Lecture Notes: Designing a Minibinder against a Peptidoglycan Peptidase

The target is a peptidoglycan peptidase from Gammaproteobacteria; the sequence shown may be one domain of it.

Target sequence: MANQQININTKQLREGDIIFTSIPNYLYQKIQKGTKSKTSHVGILFKNNNQWWVAESKIPFAKYSTLNDFVARSKDHWFEIKRVKRHLTQAQVEQLKKSAEQRMGGCYDLSFNYHSNKLFCSKFVYDVFKEACNIKIGELESFNALIEKNPSSLTLFWRVWFCGFIPYNTITVTPQSQLMDRKLQGVCGCG

Starting binder sequence: NDKEETEEEAFELLMQLLKKFKRAMEIFEEMEKNGDDGDEPELEKFMVFLFELMLEVLDELRQ

Predicted structure:
């Protein structure tokens, strides 16, 4: 099994850039199709020891992954990297790093409940930027609102994942709402 | 105590995934009972995904 070469031009990257991927497993691909979404996973880029890392919440615990490992988990190695349009000072970048570090090891929330004491990928990014920079990236929406946008496409998912008890009033945030947030500008991508 | 708490959280995740797997099996049986095989291949992929995810959590518990 040959190593796949992932050609990521890192010249344009800055710490605090946000990277989006498309996870190829059944769950995320079904959600993406049902919600007409390009992305199902998101993390924050930081540089350490001349290597790019992604701070992320994934099952089971929040962690750092190398940029290559993060992108390798994406369908066809697709990714998009975006940057907040508002200038980030070095102090704000350090606060992003601190906020991300404080969340490492945090347990994943299979319920995708923004108000829980646990994490998931988009909540991690939302909370880190809100805490460090007072920037809210993405949209907090109820499951009811999300289902109304795409009512028929996720029936099997709801029956399995929530054991038939759809949490209509639970508030969540999706990677798609973050990818499309107008406070972000494009940096680079592949795919 | 952080290690003990982490292990308890990982075990809880495993139990939640197992519950979802059981639910998928119940739906599979319902589809066969009703002769509704249109979604069975998708449900099988979902069950494989849940099983693989449980294995990933188990790998973290061994560390």
């Amino acid at each position: 099994m040959a190593n796949q070469q992932i050609n990521i031009n890192t010249k344009q990257l800055r710490e605090g850039d946000i990277i989006f991927t498309s996870i190829p497993n059944y769950l995320y691909q079904k959600i993406q199709k049902g919600t007409k979404s390009k992305t199902s996973h998101v993390g924050i880029l930081f540089k350490n020891n001349n290597q790019w890392w992604v701070a992320e919440s994934k099952i089971p615990f929040a962690k750092y992954s190398t940029l290559n490992d993060f992108v390798a988990r994406s369908k066809d190695h697709w990714f998009e990297i975006k940057r907040v349009k508002r200038h980030l000072t070095q102090a704000q970048v350090e606060q992003l790093k601190k906020s991300a570090e404080q969340r490492m090891g945090g347990c994943y929330d299979l319920s995708f409940n923004y108000h829980s004491n646990k994490l998931f990928c988009s909540k991690f990014v939302y909370d880190v930027f809100k805490e460090a920079c007072n920037i809210k990236i993405g949209e907090l929406e109820s499951f009811n609102a999300l289902i109304e946008k795409n009512p028929s496409s996720l029936t099997l998912f709801w029956r399995v994942w929530f054991c038939g008890f759809i949490p209509y009033n639970t508030i969540t945030v999706t990677p798609q709402s973050q990818l499309m947030d107008r406070k972000l500008q494009g940096v680079c991508g592949c795919g | 105590n952080d290690k003990e708490e982490t292990e308890e959280e990982a075990f809880e995740l495993l139990m939640q995934l197992l519950k979802k797997f059981k639910r998928a099996m119940e739906i599979f049986e319902e589809m066969e009972k009703n002769g509704d095989d249109g979604d069975e291949p998708e449900l099988e992929k979902f069950m494989v995904f849940l099983f693989e995810l449980m294995l990933e959590v188990l790998d973290e518990l061994r560390q």

The structures here are computed, and so is every verdict on whether a change raises, lowers or preserves binding; nothing has been measured.

Trial 1. The template is the starting binder, and the mutation is A24F, late in helix 1. The binder's A24 is a small residue resting against the target's V160. Variant A24F -> predicted affinity: loss. The new ring still meets V160 and adds the target's F157, but elsewhere the binder's E42 gives up its salt bridge with the target's K30, and K45 leaves the target's Y26. A likely reason is size: the bulky ring seems to cost more at neighboring contacts than it earns locally. The template is unchanged.

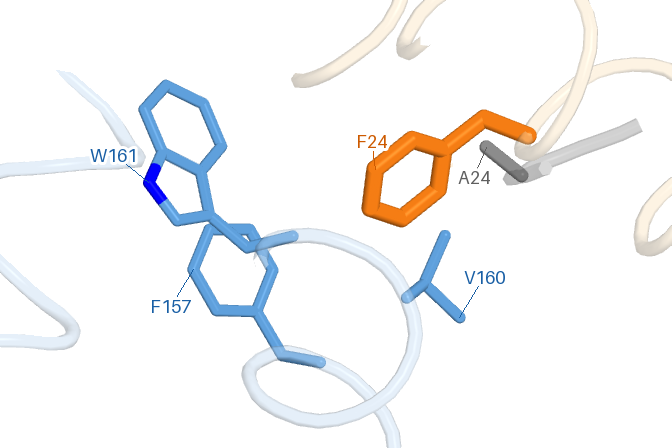
Close-up of A24F, with the old side chain in gray, the new one in orange, and the target's F157, V160 and W161 in blue. The close-ups each come from a single predicted structure, whose polar contacts are dashed; the text follows the consensus of the predictions, so the two can differ.

Trial 2. Three mutations on helix 1 come together: E9L/K20V/A24M. In the template, E9 lies against the target's C107, A24 against V160, and K20 against L110 and W161, with its side chain also hydrogen-bonded to the backbone of W161. Following E9L/K20V/A24M, the complex with the target is predicted to be less stable. L9 gains the target's F61 and M24 keeps V160, but V20 loses both L110 and the hydrogen bond. Valine is short and nonpolar, so it cannot replace that bond, which may explain part of the loss; the trial cannot divide the blame among the three. The template stays as it was.

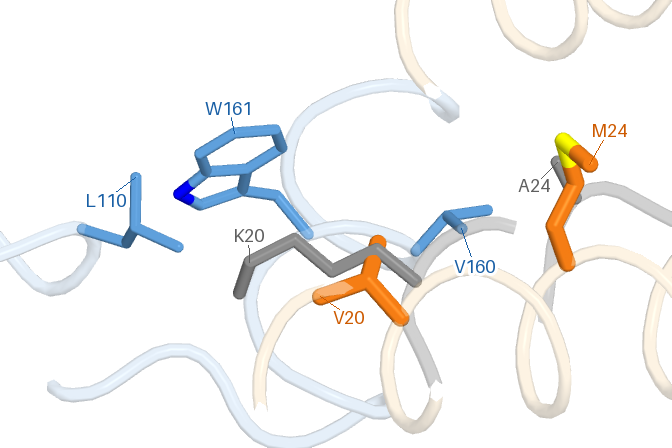
Close-up of K20V and A24M, with the target's L110, V160 and W161.

Trial 3. The mutation is I27P, toward the end of helix 1. The binder's I27 sits loosely near the target's L156, R159 and V160. Here's the takeaway for I27P: binding is predicted to deteriorate. P27 has no lasting contact with the target, and two other binder residues lose theirs: A24 leaves V160 and L50 leaves W161. Proline fits poorly inside a helix, so the likely damage is to the binder's own shape more than to one contact. The mutation is dropped.

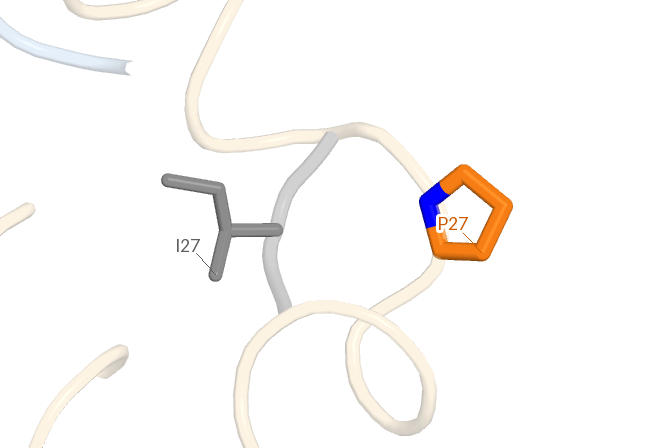
Close-up of I27P, with the old binder laid onto the new pose; no target residue is close enough to be drawn.

Trial 4. The set is L14M/K19R/L50F. On helix 1, L14 has no lasting contact with the target and K19 rests on the target's C163; on helix 2, L50 sits against W161. The binder bearing L14M/K19R/L50F is predicted to engage the target much less tightly than the template does. The predicted arrangement of the complex is itself too uncertain for the new contacts to be read. The larger ring at position 50 may fit badly beside W161, but that is only a guess, and none of the three can be singled out. All are set aside.

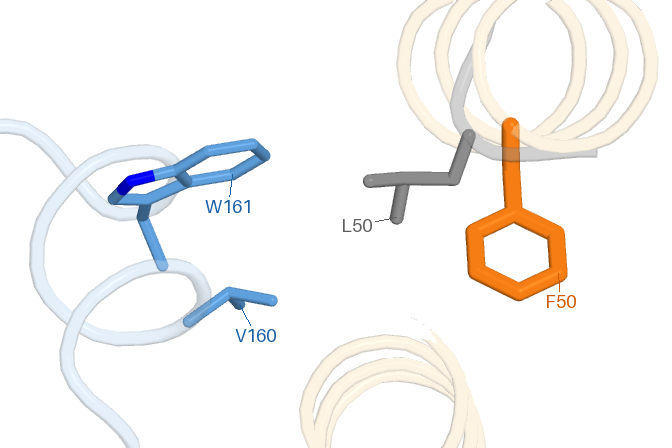
Close-up of L50F, with the target's V160 and W161.

Trial 5. The set is E5A/K19R/F46M. E5, near the start of helix 1, has no lasting contact with the target, and K19 touches C163. F46, on helix 2, is a broad hydrophobic contact that meets the target's Y26, L27, F157, V160 and W161. Variant E5A/K19R/F46M on the binder; predicted affinity roughly matched to the template. M46 keeps Y26, F157 and V160, gains L156, and gives up L27 and W161, while R19 loses C163. Methionine is also hydrophobic, which probably lets it stand in for much of the ring. With no gain, the template is kept.

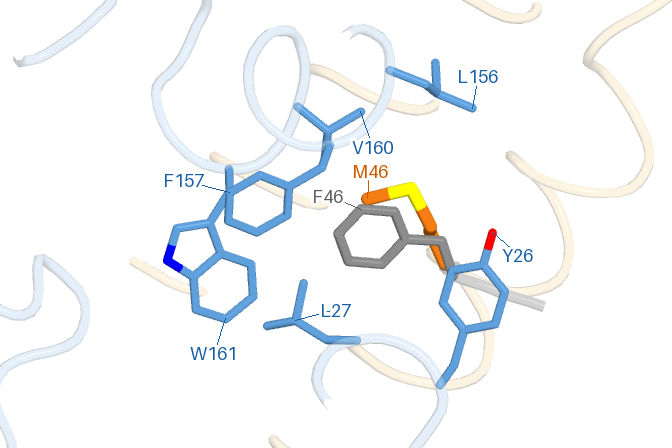
Close-up of F46M, with the target's Y26, L27, L156, F157, V160 and W161.

Trial 6. The mutation is L50N, in the middle of helix 2, where the binder's L50 presses on the target's W161. The L50N variant binds the target worse, probably. N50 makes only slight contact with W161, and elsewhere A24 loses V160 and E42 no longer packs against Y26. The likely reason is polarity: an amide is a poor substitute for a greasy side chain against a large aromatic ring. L50 remains in the template.

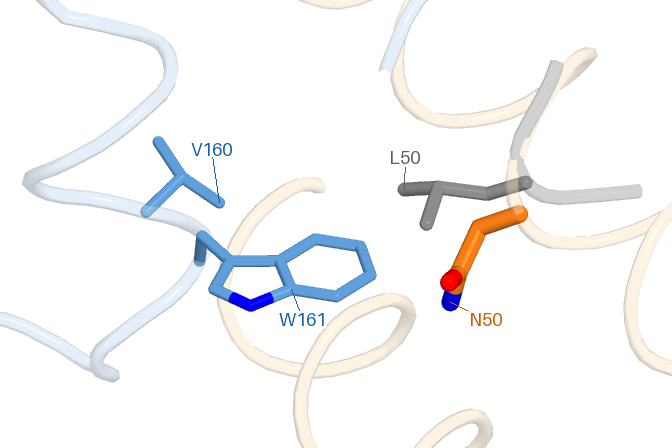
Close-up of L50N, with the target's V160 and W161.

Trial 7. The set is K20M/F49M/E60I. K20 reaches the target's L110 and W161 and hydrogen-bonds to the backbone of W161. On helix 2, F49 covers N25, L27 and W161, and E60 lies against P60. Variant K20M/F49M/E60I -> predicted affinity: loss. M20 keeps its packing but not the hydrogen bond, M49 holds only N25, and I60 adds F61 to P60. The extra contact at position 60 apparently does not repay what is lost at 20 and 49, though the trial does not separate those two. The template is unchanged.

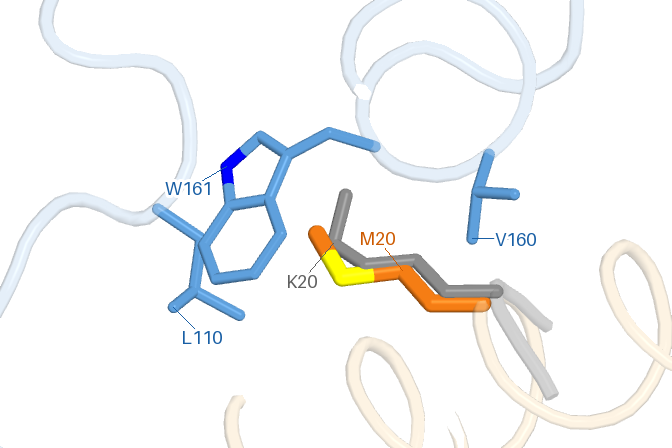
Close-up of K20M, with the target's L110, V160 and W161.

Trial 8. The mutation is A10G, in the first half of helix 1. The binder's A10 packs against the target's F61. Following A10G, the complex with the target is predicted to be more stable. G10 itself has little contact left with F61, but the binder's L61, near the end of helix 2, now packs there. The smaller residue may make room for that leucine, although glycine usually loosens a helix and the contacts alone do not settle the matter. A10G joins the template.

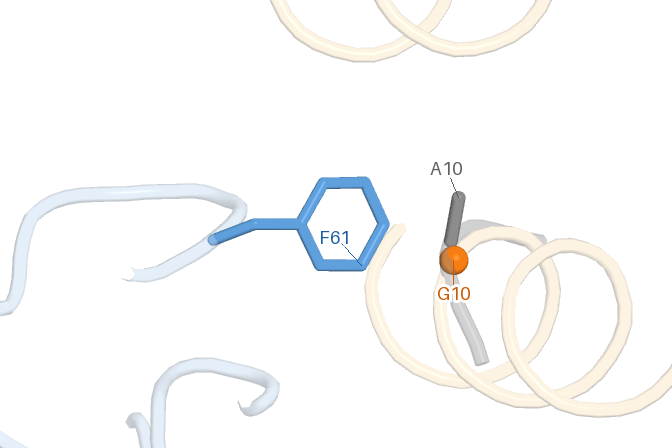
Close-up of A10G, with the target's F61.

Trial 9. The pair is K19E/L61Q. K19 rests on the target's C163, and L61 packs on F61. Here's the takeaway for K19E/L61Q: binding is predicted to deteriorate. E19 still meets C163, while Q61 has only a faint contact with F61. A polar side chain is less suited than leucine to an aromatic ring, which may account for some of the loss, but the charge reversal at position 19 could contribute too. Neither mutation is kept.

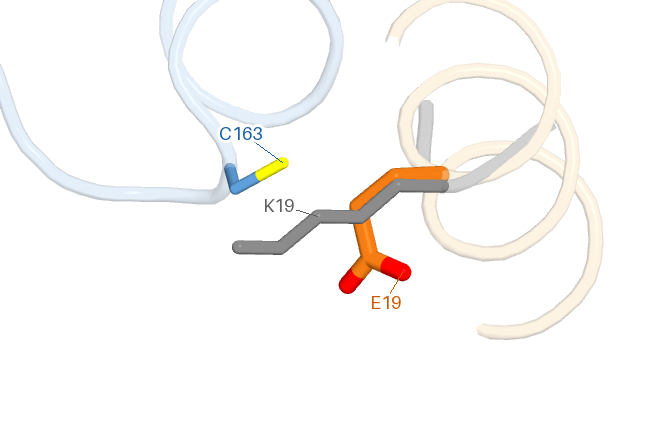
Close-up of K19E, with the target's C163.

Trial 10. The pair is R23F/F46M. R23, late in helix 1, packs on the target's V160 and C163 but places its positive charge near that of the target's R159. F46 touches Y26, F157, V160 and W161. The binder bearing R23F/F46M is predicted to engage the target more tightly than the template does. F23 packs on R159, V160, C163 and G164, while M46 keeps all its partners except Y26. Replacing a like charge with a neutral ring plausibly helps, though the gain belongs to the pair. Both mutations enter the template.

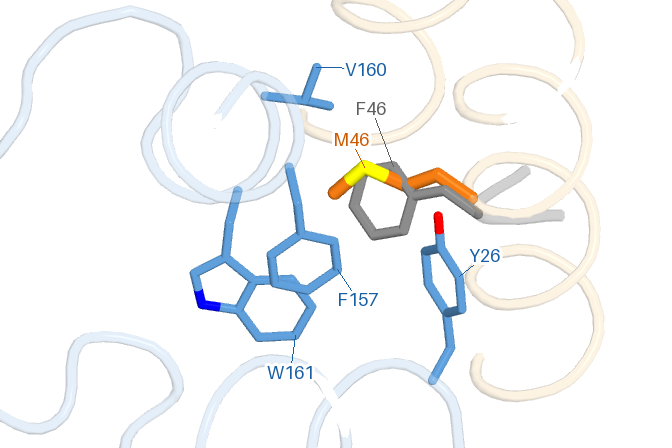
Close-up of F46M, with the target's Y26, F157, V160 and W161.

Trial 11. The mutation is E9M, on the first half of helix 1, where the binder's E9 lies against the target's C107. Variant E9M on the binder; predicted affinity about matched to the template. M9 stays on C107, and the binder's L13 loses a contact with the target's Y108. The spot seems to accept either a charged or a hydrophobic side chain of similar length. E9 is retained.

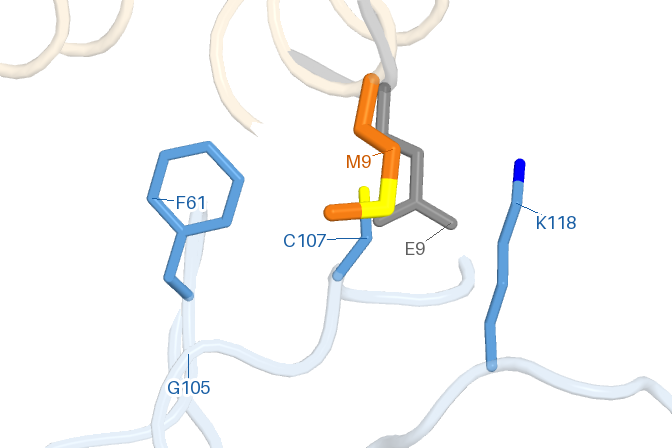
Close-up of E9M, with the target's F61, G105, C107 and K118.

Trial 12. The set is T6E/K19R/M46A. T6, early in helix 1, packs on the target's F61, K19 on C163, and M46 on F157, V160 and W161. The T6E/K19R/M46A variant binds the target better, probably. E6 stays on F61, R19 has only slight contact with C163, and A46 keeps F157 alone. Elsewhere, A24 now packs on V160 and I27 on L156. The small alanine may give these neighbors room, but the three mutations share the credit. All three are carried forward.

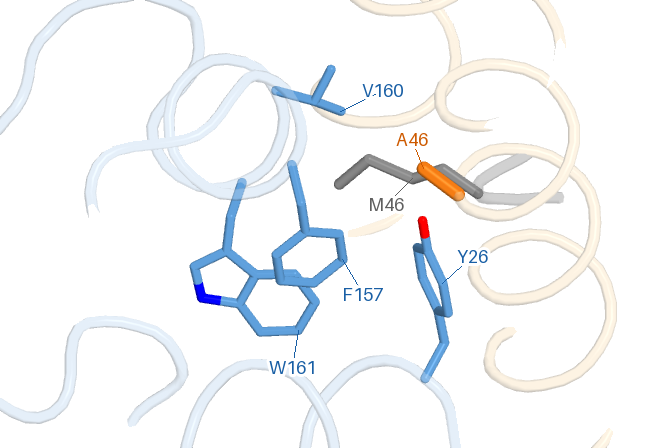
Close-up of M46A, with the target's Y26, F157, V160 and W161.

Trial 13. The set is E9Q/F23L/E56L. E9 touches C107, F23 packs on R159, V160, C163 and G164, and E56, on helix 2, sits loosely by the target's K58. Variant E9Q/F23L/E56L -> predicted affinity: loss. Q9 keeps C107 and L56 picks up I59, but L23 holds only C163. Leucine offers less surface than phenylalanine, a plausible part of the cause, though the other two changes are not ruled out. The template stands.

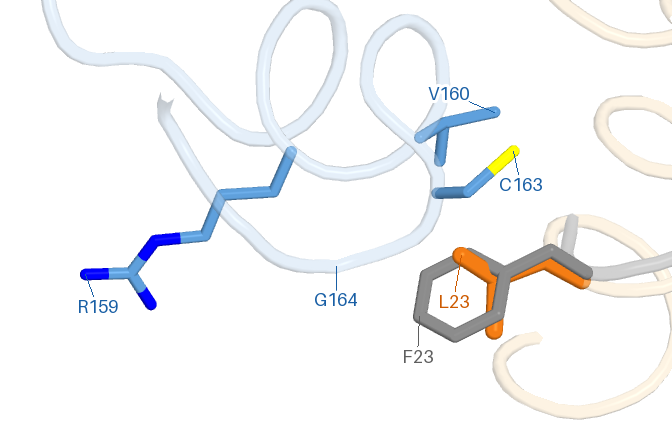
Close-up of F23L, with the target's R159, V160, C163 and G164.

Trial 14. The set is E9F/L17F/A46M. On helix 1, E9 touches C107 and L17 packs on the target's L110; on helix 2, A46 packs on F157. Following E9F/L17F/A46M, the complex with the target is predicted to be less stable. Yet F9 adds F61, F17 keeps L110, and M46 gains Y26, L156 and V160. The contact list does not explain the loss; three larger side chains at once may simply crowd the interface. None is adopted.

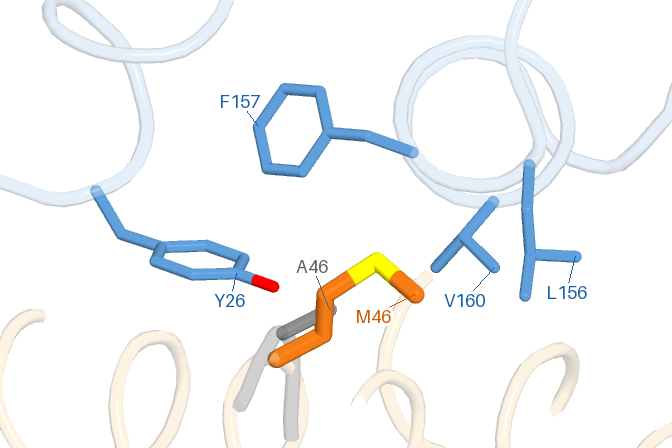
Close-up of A46M, with the target's Y26, L156, F157 and V160.

Trial 15. The mutation is A46V, on helix 2, where the binder's A46 packs on the target's F157. Here's the takeaway for A46V: binding is predicted to hold about steady. V46 adds Y26 and V160, and E42 and F49 gain contacts as well, while K20 loses C163. The modest increase in size seems to be tolerated without being rewarded. A46 stays.

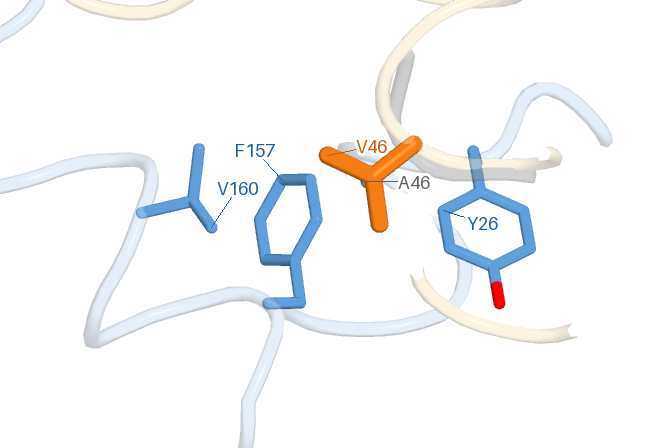
Close-up of A46V, with the target's Y26, F157 and V160.

The best design is therefore the template from trial 12, carrying T6E/A10G/K19R/R23F/F46A relative to the starting binder. It is predicted to bind far better than that start.

Final binder sequence: NDKEEEEEEGFELLMQLLRKFKFAMEIFEEMEKNGDDGDEPELEKAMVFLFELMLEVLDELRQ

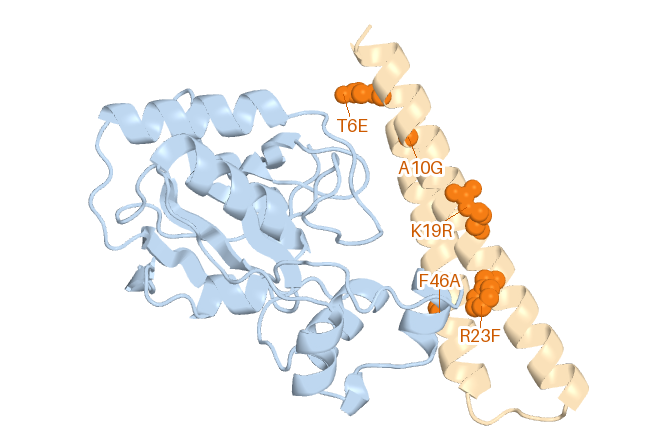
The whole final complex, with the target in pale blue, the binder in pale orange, and the side chains that differ from the start as orange spheres.

What does this target want from a binder? The predictions favor two helices that set hydrophobic side chains against its aromatic and aliphatic residues. On helix 2, position 50 should be leucine, since asparagine alone weakens the prediction; phenylalanine at 49 and leucine at 61 also look worth keeping, though their replacements were tried only in company. On helix 1, position 20 favors a lysine that can reach the backbone of W161: both sets that removed it fared worse. Position 23, beside R159, appears to suit a neutral aromatic ring better than a positive charge or a smaller leucine, again with doubt because other mutations came along.

Size matters as much as greasiness. Position 24 favors alanine, position 10 favors glycine, and position 46 accepts alanine or valine about equally. Position 9 is forgiving, but no replacement there brought a gain. The salt bridges from the binder's E12 to K118 and E42 to K30 match charge with charge and are sensible to preserve, although neither glutamate was itself varied. The predictions advise against proline at position 27, a polar side chain facing W161, and bulk added merely to lengthen the list of contacts.